Interviewer: A cysteine flanked by valine and leucine marks a hydrophobic loop on our target, the UPF0235 protein C8N29_101217 from Pseudomonadota. The binder is a nanobody, and both chains are numbered sequentially, with no antibody numbering scheme.

The target is: MATEAIQQHGSDLVLNLHVQPNAARSEFVGLHGQALKVRLHAPPVDGKANDELCRFLAHIFAVNKKSVQLLSGETTRTKRVRVQNVVCLPPSIIKILQGVVS

The starting nanobody is: EVQLVESGGRLVRTGGSLRLSCAASGSISGITQMGWFRQAPGKEREVVALILIDSGNAWHADFVKGRFTISRDNAKNTVYLQMNSLKPEDTAVYYCAASEEEDGKKYWGQGTQVTVSS

Folding the sequences together gives this model.
Amino acid sequence: MATEAIQQHGSDLVLNLHVQPNAARSEFVGLHGQALKVRLHAPPVDGKANDELCRFLAHIFAVNKKSVQLLSGETTRTKRVRVQNVVCLPPSIIKILQGVVS
Amino acid sequence: EVQLVESGGRLVRTGGSLRLSCAASGSISGITQMGWFRQAPGKEREVVALILIDSGNAWHADFVKGRFTISRDNAKNTVYLQMNSLKPEDTAVYYCAASEEEDGKKYWGQGTQVTVSS
Repeated sequence: MATEAIQQHGSDLVLNLHVQPNAARSEFVGLHGQALKVRLHAPPVDGKANDELCRFLAHIFAVNKKSVQLLSGETTRTKRVRVQNVVCLPPSIIKILQGVVS
Repeated sequence: EVQLVESGGRLVRTGGSLRLSCAASGSISGITQMGWFRQAPGKEREVVALILIDSGNAWHADFVKGRFTISRDNAKNTVYLQMNSLKPEDTAVYYCAASEEEDGKKYWGQGTQVTVSS
């Protein structure tokens, strides 16, 4: 288990996530332990929640859906997801992980 | 169209310091995020640090935390990368990048070479 919310692998990032389905909208909301906490607008059914997670991540990282791959946690709330060819971070993630610099 | 011009890359010794600059010009009003990426020979490009233009919130990759600091000067439309405690593995071409809001264009500078000798 990775101890960091984001691990770098070349041009890719691996995200450690804690997922909460049944939300009114999909959004990052904070930290849950070492993981980024993300709410999903999807029922708590593994296929549907996982599909929405990958769609949401592709959207906010501005990458192709093929660039988002669930690595582990298919049936659990704790998930690891690879995002390939990252060129930006969503502002919500930056704000959760960092303070203001100058 | 947005233009990004990096400067400041040079040869330095291990343990040294260097400050990179990236000046943005053109139609920059849509730019919401800027940052630094690097690419060493034979390796993939990797993110070094990112900064939100409006709020100043910044993120630094773990391999540079405590050593590198991104900052901005909005009056000059410039971001900086202060690089301290340099190591030979920091040798790379450093690229400035800028992103427009969600689904917007990404822009890259031409790169500036940083070489850290042992």

How do they meet?

Designer: Every structure and binding outcome here comes from a model, and none is measured. The cysteine is target C88, between V87 and L89. The binder's Q33, F37, L50, W59, K106 and W108 surround that loop, while its L52 rests against the adjoining helix.

Interviewer: The starting sequence is our working design, and swaps always name binder residues. The first step is S55W+A58S, in CDR2. Binder S55 grazes target K95, and binder A58 brushes target I94 and Q98. What happens?

Designer: Predicted affinity is about the same, so neither swap is kept. The tryptophan lies against target K95, while the serine stays marginal. Extra contact at this edge seems to count for little.

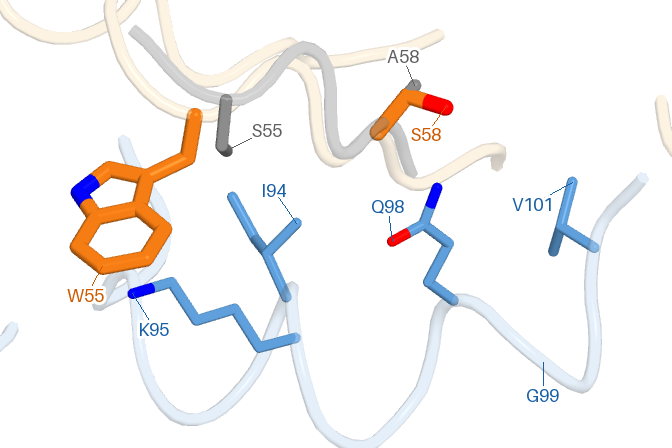
S55W+A58S near target I94, K95 and Q98, with old side chains in gray, new ones in orange and target residues in blue. Dashes in these pictures mark polar contacts in a single prediction; the text goes by what most predictions agree on, which may be fewer bonds.

Interviewer: What about Q33Y+L50F? Q33, in CDR1, touches target C88 and hydrogen-bonds to the L89 backbone. L50, in CDR2, leans on both residues.

Designer: Predicted affinity decreases sharply, and no reliable binding pose emerges. The aromatic rings may crowd the loop or cost the hydrogen bond, but their effects cannot be separated.

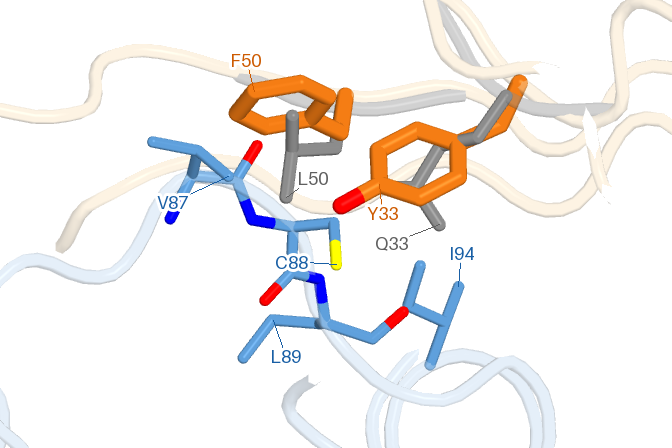
Q33Y+L50F laid onto the earlier design's pose, with target V87, C88 and L89.

Interviewer: And L52V? That CDR2 leucine nestles against target P91, I94 and K95.

Designer: There is a large decrease in predicted affinity, and the binder's placement becomes uncertain. Valine is also hydrophobic, but it is shorter and branches earlier, so it probably fits the helix less well.

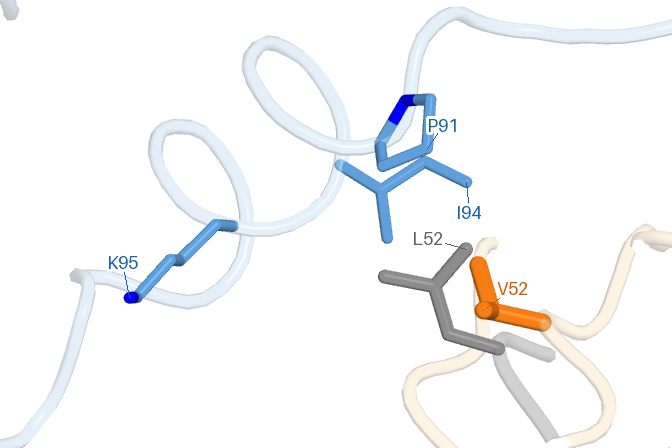
L52V beside target P91, I94 and K95.

Interviewer: W59R replaces the CDR2 tryptophan that covers target L89. What follows?

Designer: Predicted affinity decreases steeply, leaving no trustworthy contacts to read. A flexible, charged side chain is presumably a poor substitute for a broad ring over leucine.

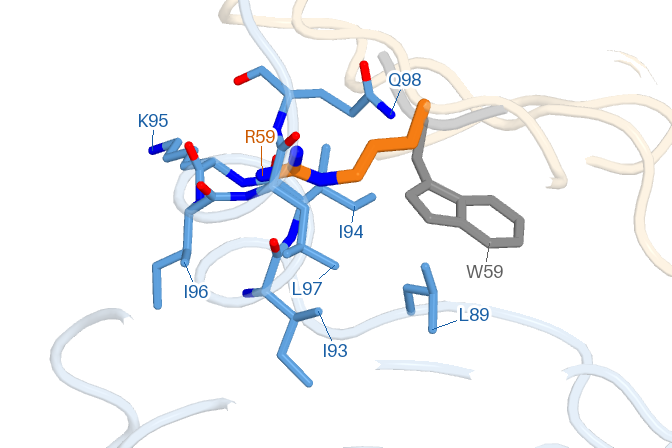
W59R overlaid on the earlier design's pose, near target L89, I94 and L97.

Interviewer: W59S+S99T changes that tryptophan along with a CDR3 serine that skims target V87 and C88. How does it fare?

Designer: Again predicted affinity decreases greatly, and the complex is unresolved. Lost cover over target L89 is a plausible cause, though S99T could contribute.

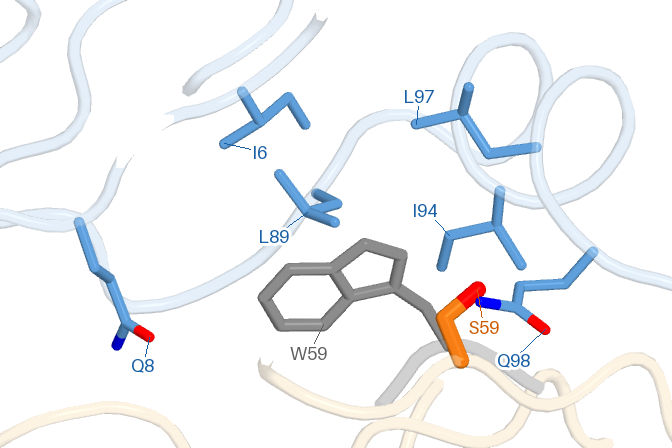
W59S placed on the earlier design's pose, with target L89, I94 and L97.

Interviewer: Take L52F+W59N, changing the leucine on the target helix and the tryptophan on target L89.

Designer: The pair brings a large decrease in predicted affinity, with no dependable pose. Reshaping one hydrophobic contact while making another small and polar probably disrupts the patch.

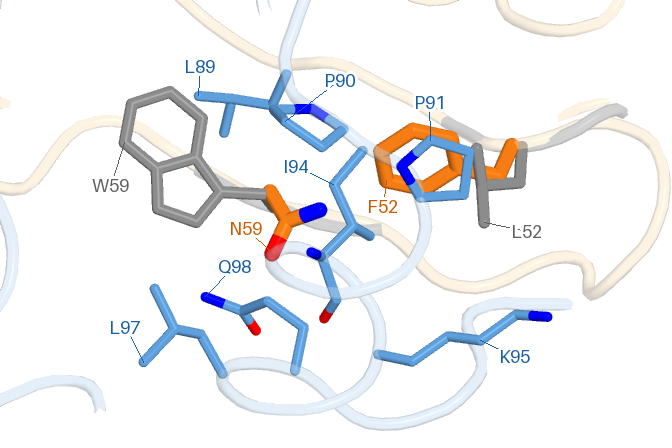
L52F+W59N laid onto the earlier design's pose, near target L89, P91 and I94.

Interviewer: What does A58R do? This is the binder alanine at the fringe of target I94 and Q98.

Designer: Predicted affinity hardly moves, so alanine stays. Position 58 gains a backbone hydrogen bond to target Q98, and binder N57 bonds to Q98 too. These bonds may do little more than replace bonds to water.

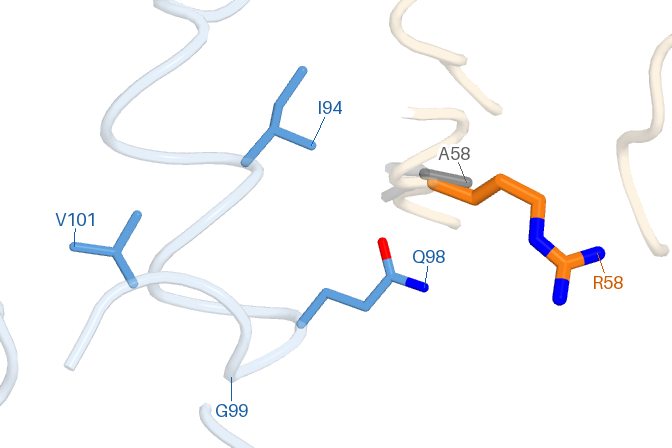
A58R beside target I94 and Q98.

Interviewer: And L52R, at the leucine against target P91, I94 and K95?

Designer: Predicted affinity decreases markedly, and the binder cannot be placed with confidence. Arginine would bring positive charge to a hydrophobic surface beside a lysine, a likely mismatch.

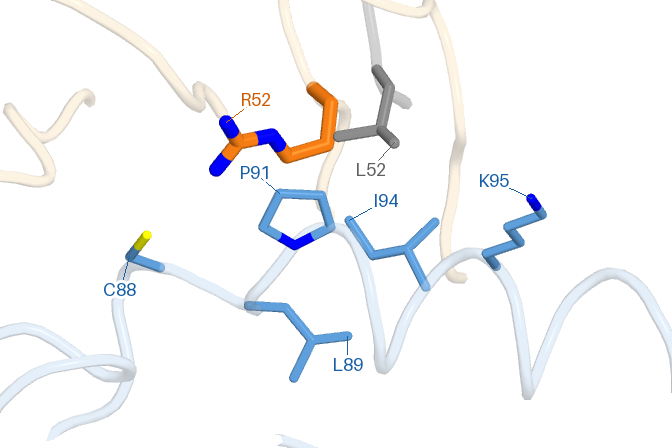
L52R with target P91, I94 and K95.

Interviewer: I51Y changes a CDR2 residue that has no consistent contact with the target. What is the result?

Designer: A steep decrease in predicted affinity, with no settled pose. Direct contacts don't explain it. This position usually points into a nanobody's core, so tyrosine might displace the neighboring L50 and L52.

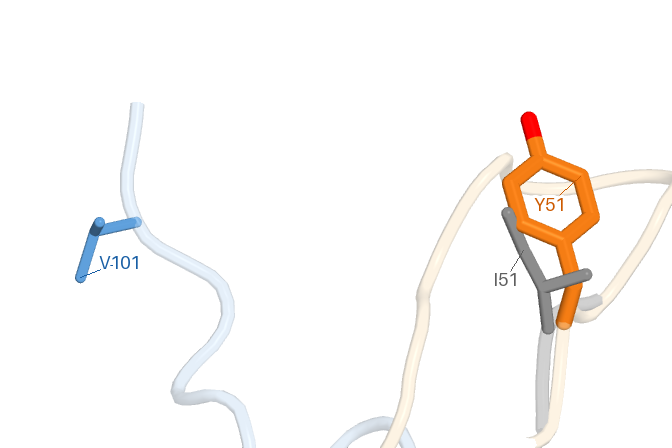
I51Y shown with target V101.

Interviewer: Next is S55M+S99H. S55 lightly touches target K95, as S99 does target V87 and C88.

Designer: Predicted affinity increases, and both swaps enter the working design. H99 presses against target C88, while M55 finds no lasting partner. Binder E44 now touches target G10, N57 hydrogen-bonds to target Q98, and K106 bonds to the backbone of target A62. Binder D62 also no longer sits near the like-charged target E4. The histidine ring may fill space beside the cysteine, but neither swap can be credited alone.

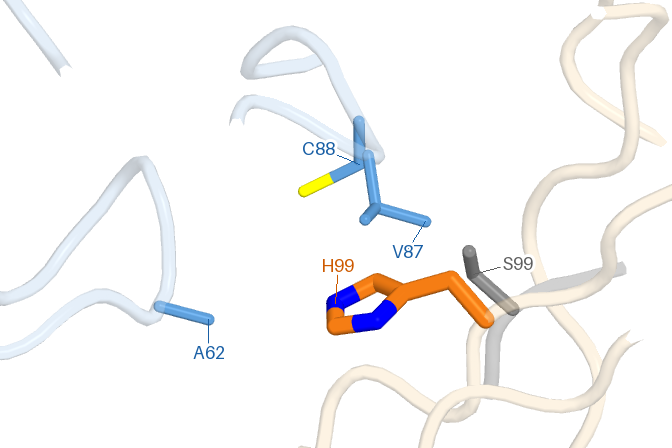
S99H near target A62, V87 and C88.

Interviewer: How about L52T+N57D? In this working design, L52 contacts target P91 and I94. N57 rests on target K95 and Q98, hydrogen-bonding to the latter.

Designer: Predicted affinity decreases, so the pair is dropped. D57 forms a salt bridge with target K95 but lacks the Q98 bond, and T52 only brushes target I94. Binder E44 also loses its contact with target G10 and its bond to the S11 backbone. The salt bridge apparently cannot offset these losses.

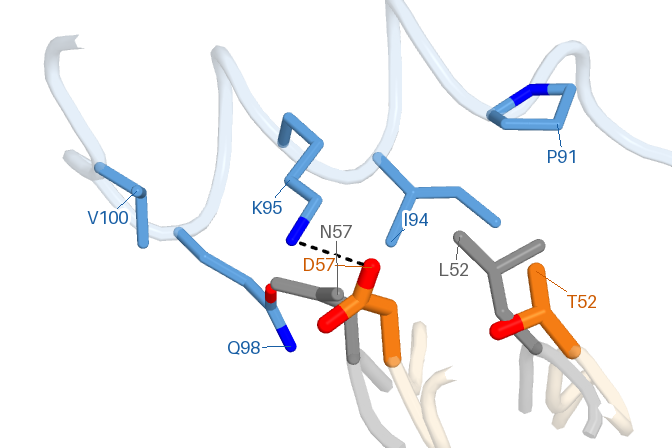
L52T+N57D with target P91, I94, K95 and Q98.

Interviewer: Q33L+L50Y changes the glutamine and leucine that meet target C88 and L89. What comes of it?

Designer: Predicted affinity decreases heavily, and the docking is unclear. Leucine's side chain cannot make glutamine's hydrogen bond, and tyrosine may be too bulky at 50. Either could be responsible.

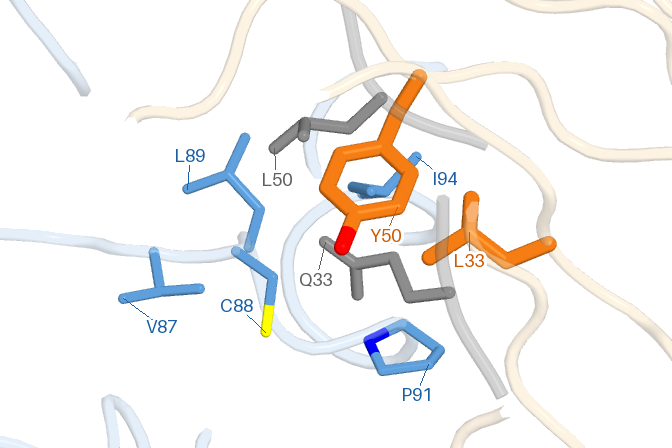
Q33L+L50Y beside target V87, C88 and L89.

Interviewer: Now A58T+G104R. Binder A58 still grazes target I94 and Q98, and G104, in CDR3, makes no regular contact.

Designer: This step increases predicted affinity, and both swaps are carried forward. T58 remains peripheral. R104 reaches another part of the target, lying against H59 and A62 and hydrogen-bonding to the H59 side chain and the backbones of target A58 and H59. Binder L50 loses touch with target C88. Arginine's reach and hydrogen-bond donors offer a plausible explanation, although the pairing leaves that unproven.

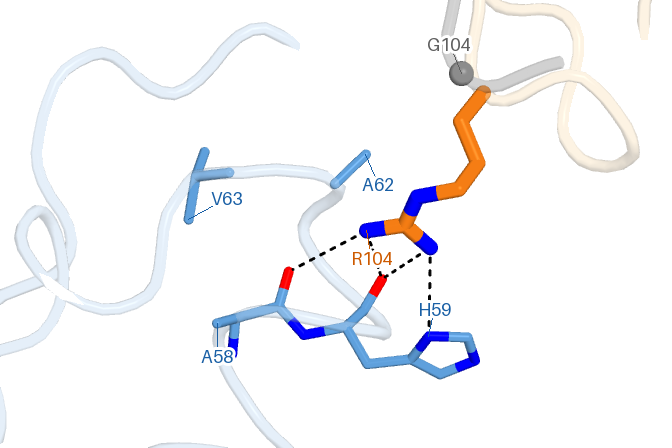
G104R with target A58, H59, A62 and V63.

Interviewer: What about H99N+R104T? H99 sits on target C88, and R104 has the contacts you just described.

Designer: Predicted affinity decreases by a wide margin. N99 merely skims target V87 and C88, T104 has no stable partner, and binder K106 loses its bond to target A62. The smaller side chains probably fall short, suggesting that at least one of these CDR3 positions matters considerably.

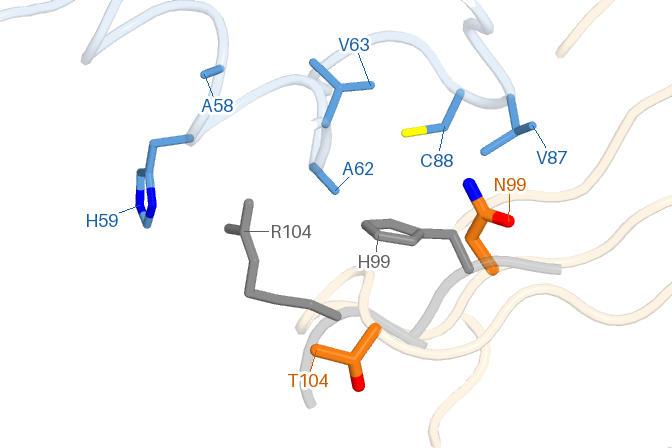
H99N+R104T near target H59, A62, V87 and C88.

Interviewer: L50Y+L52Y replaces the leucine on target L89 and the one on target P91, I94 and K95. And the outcome?

Designer: The decrease in predicted affinity is large, and no convincing pose remains. Bulky rings with polar tips may not fit where the leucines do.

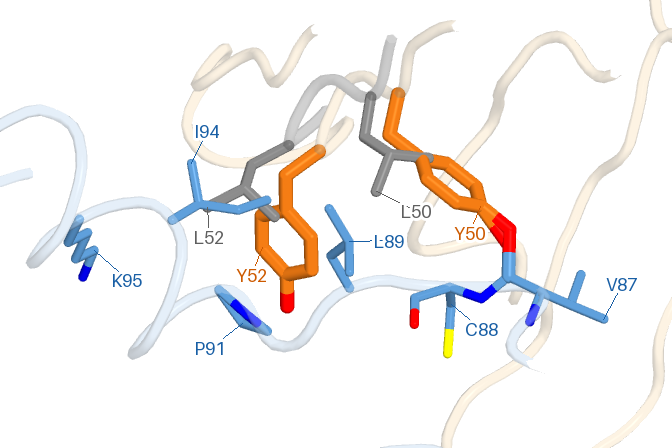
L50Y+L52Y with target L89, P91, I94 and K95.

Interviewer: Consider K106T, in CDR3. The lysine touches target A62 and V87 and hydrogen-bonds to the A62 backbone.

Designer: Predicted affinity increases, and T106 joins the working design. It keeps the contact with target V87 but gives up A62, so the contacts alone don't explain the gain. Perhaps a short, neutral side chain costs less to immobilize and shield from water beside valine.

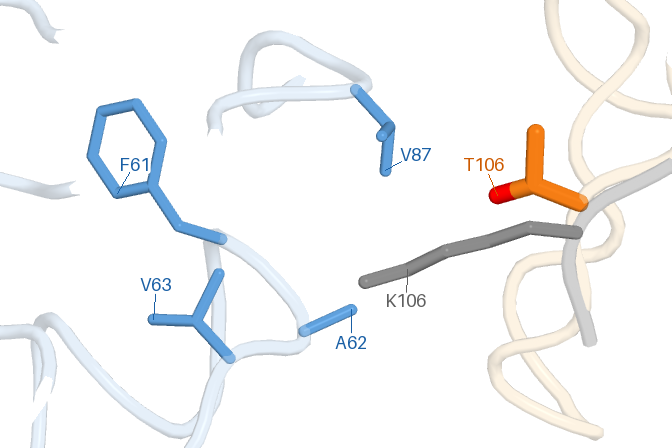
K106T beside target A62 and V87.

Interviewer: And R104K? The arginine currently lies on target H59 and A62, bonding to both the backbone and side chain of H59.

Designer: Predicted affinity is essentially unchanged, and arginine stays. Lysine keeps the bond to the target's H59 backbone and the contact with A62. A long, positive donor seems sufficient, even without the bond to the histidine ring.

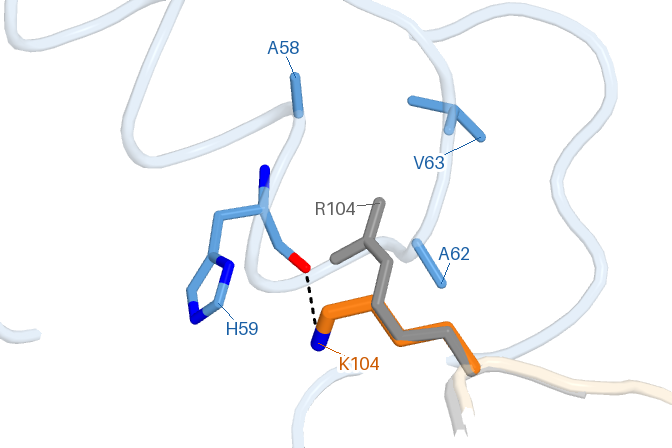
R104K near target H59 and A62.

Interviewer: What of L52F+T58Q? L52 meets target P91, I94 and K95, while T58 just reaches target I94 and Q98.

Designer: Predicted affinity decreases, and neither swap is kept. F52 contacts target L89, P91 and I94 but leaves K95, and Q58 makes a backbone hydrogen bond to target Q98. Binder E46, M55 and N57 pick up target G10, P91 and V100 respectively, while E44 loses G10. The added contacts don't account for a decrease, though accommodating the ring may strain the fit.

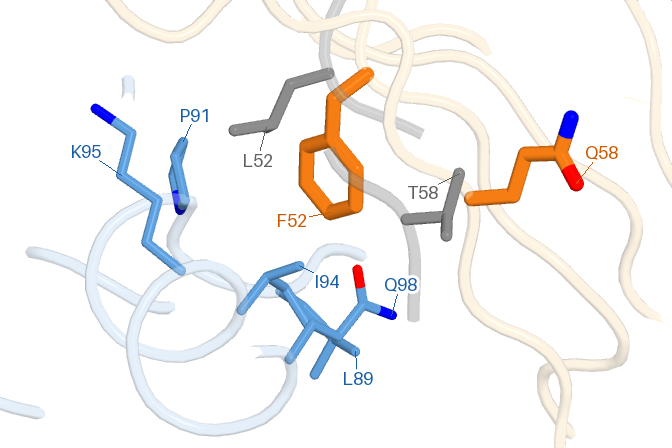
L52F+T58Q with target L89, P91, I94, K95 and Q98.

Interviewer: Then Q33R+N57H. Q33 touches target C88 and bonds to the L89 backbone, and N57 bonds to target Q98.

Designer: Predicted affinity decreases drastically, with no reliable picture of the complex. Arginine may be too long for glutamine's place against the loop, though N57H could share the blame.

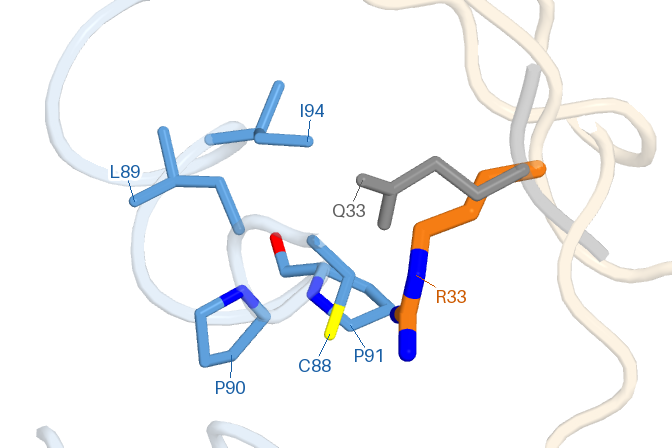
Q33R beside target C88, L89 and P91.

Interviewer: Which design comes out best overall?

Designer: The one carrying S55M+A58T+S99H+G104R+K106T. Its predicted affinity is far above that of the start, and its interface is modelled with confidence.

Its sequence is: EVQLVESGGRLVRTGGSLRLSCAASGSISGITQMGWFRQAPGKEREVVALILIDMGNTWHADFVKGRFTISRDNAKNTVYLQMNSLKPEDTAVYYCAAHEEEDRKTYWGQGTQVTVSS

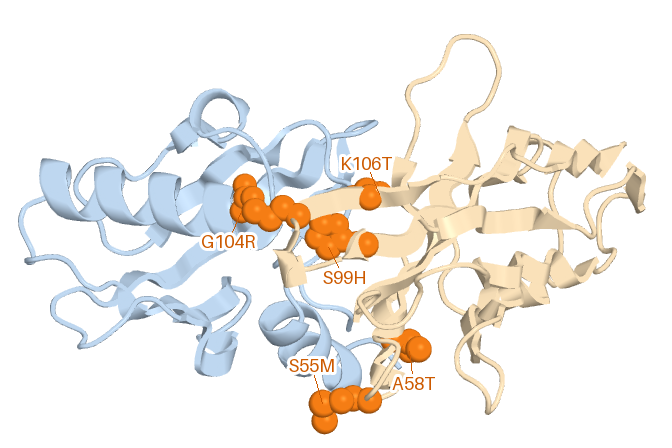
The whole final complex, with the target in pale blue, the binder in pale orange and side chains that differ from the start as orange spheres.

Interviewer: So what does this target want from a binder?

Designer: The predictions favor well-fitted hydrophobic cover over the cysteine loop and the adjoining helix. That means binder L50 and W59 on target L89, L52 on target P91, I94 and K95, and F37 and W108 on target V87, where threonine at 106 is preferred to lysine.

Around that patch, they favor designs with glutamine at 33 bonding to the target's L89 backbone and histidine at 99 against target C88, although neither position is ever changed alone. At 104, either arginine or lysine reaches target H59 and A62. Framework residues E44, R45 and V47 add hydrogen bonds at target Q8 and S11, but their importance is untested. Binder positions 55 and 58 appear tolerant.

The predictions argue against replacing L52, even with valine, and against tyrosine at 51 or a charged or small polar residue at 59. Aromatics at 50 also fare poorly, though only seen in pairs. An extra hydrogen bond or salt bridge at the rim is not expected to make up for a poorer hydrophobic fit.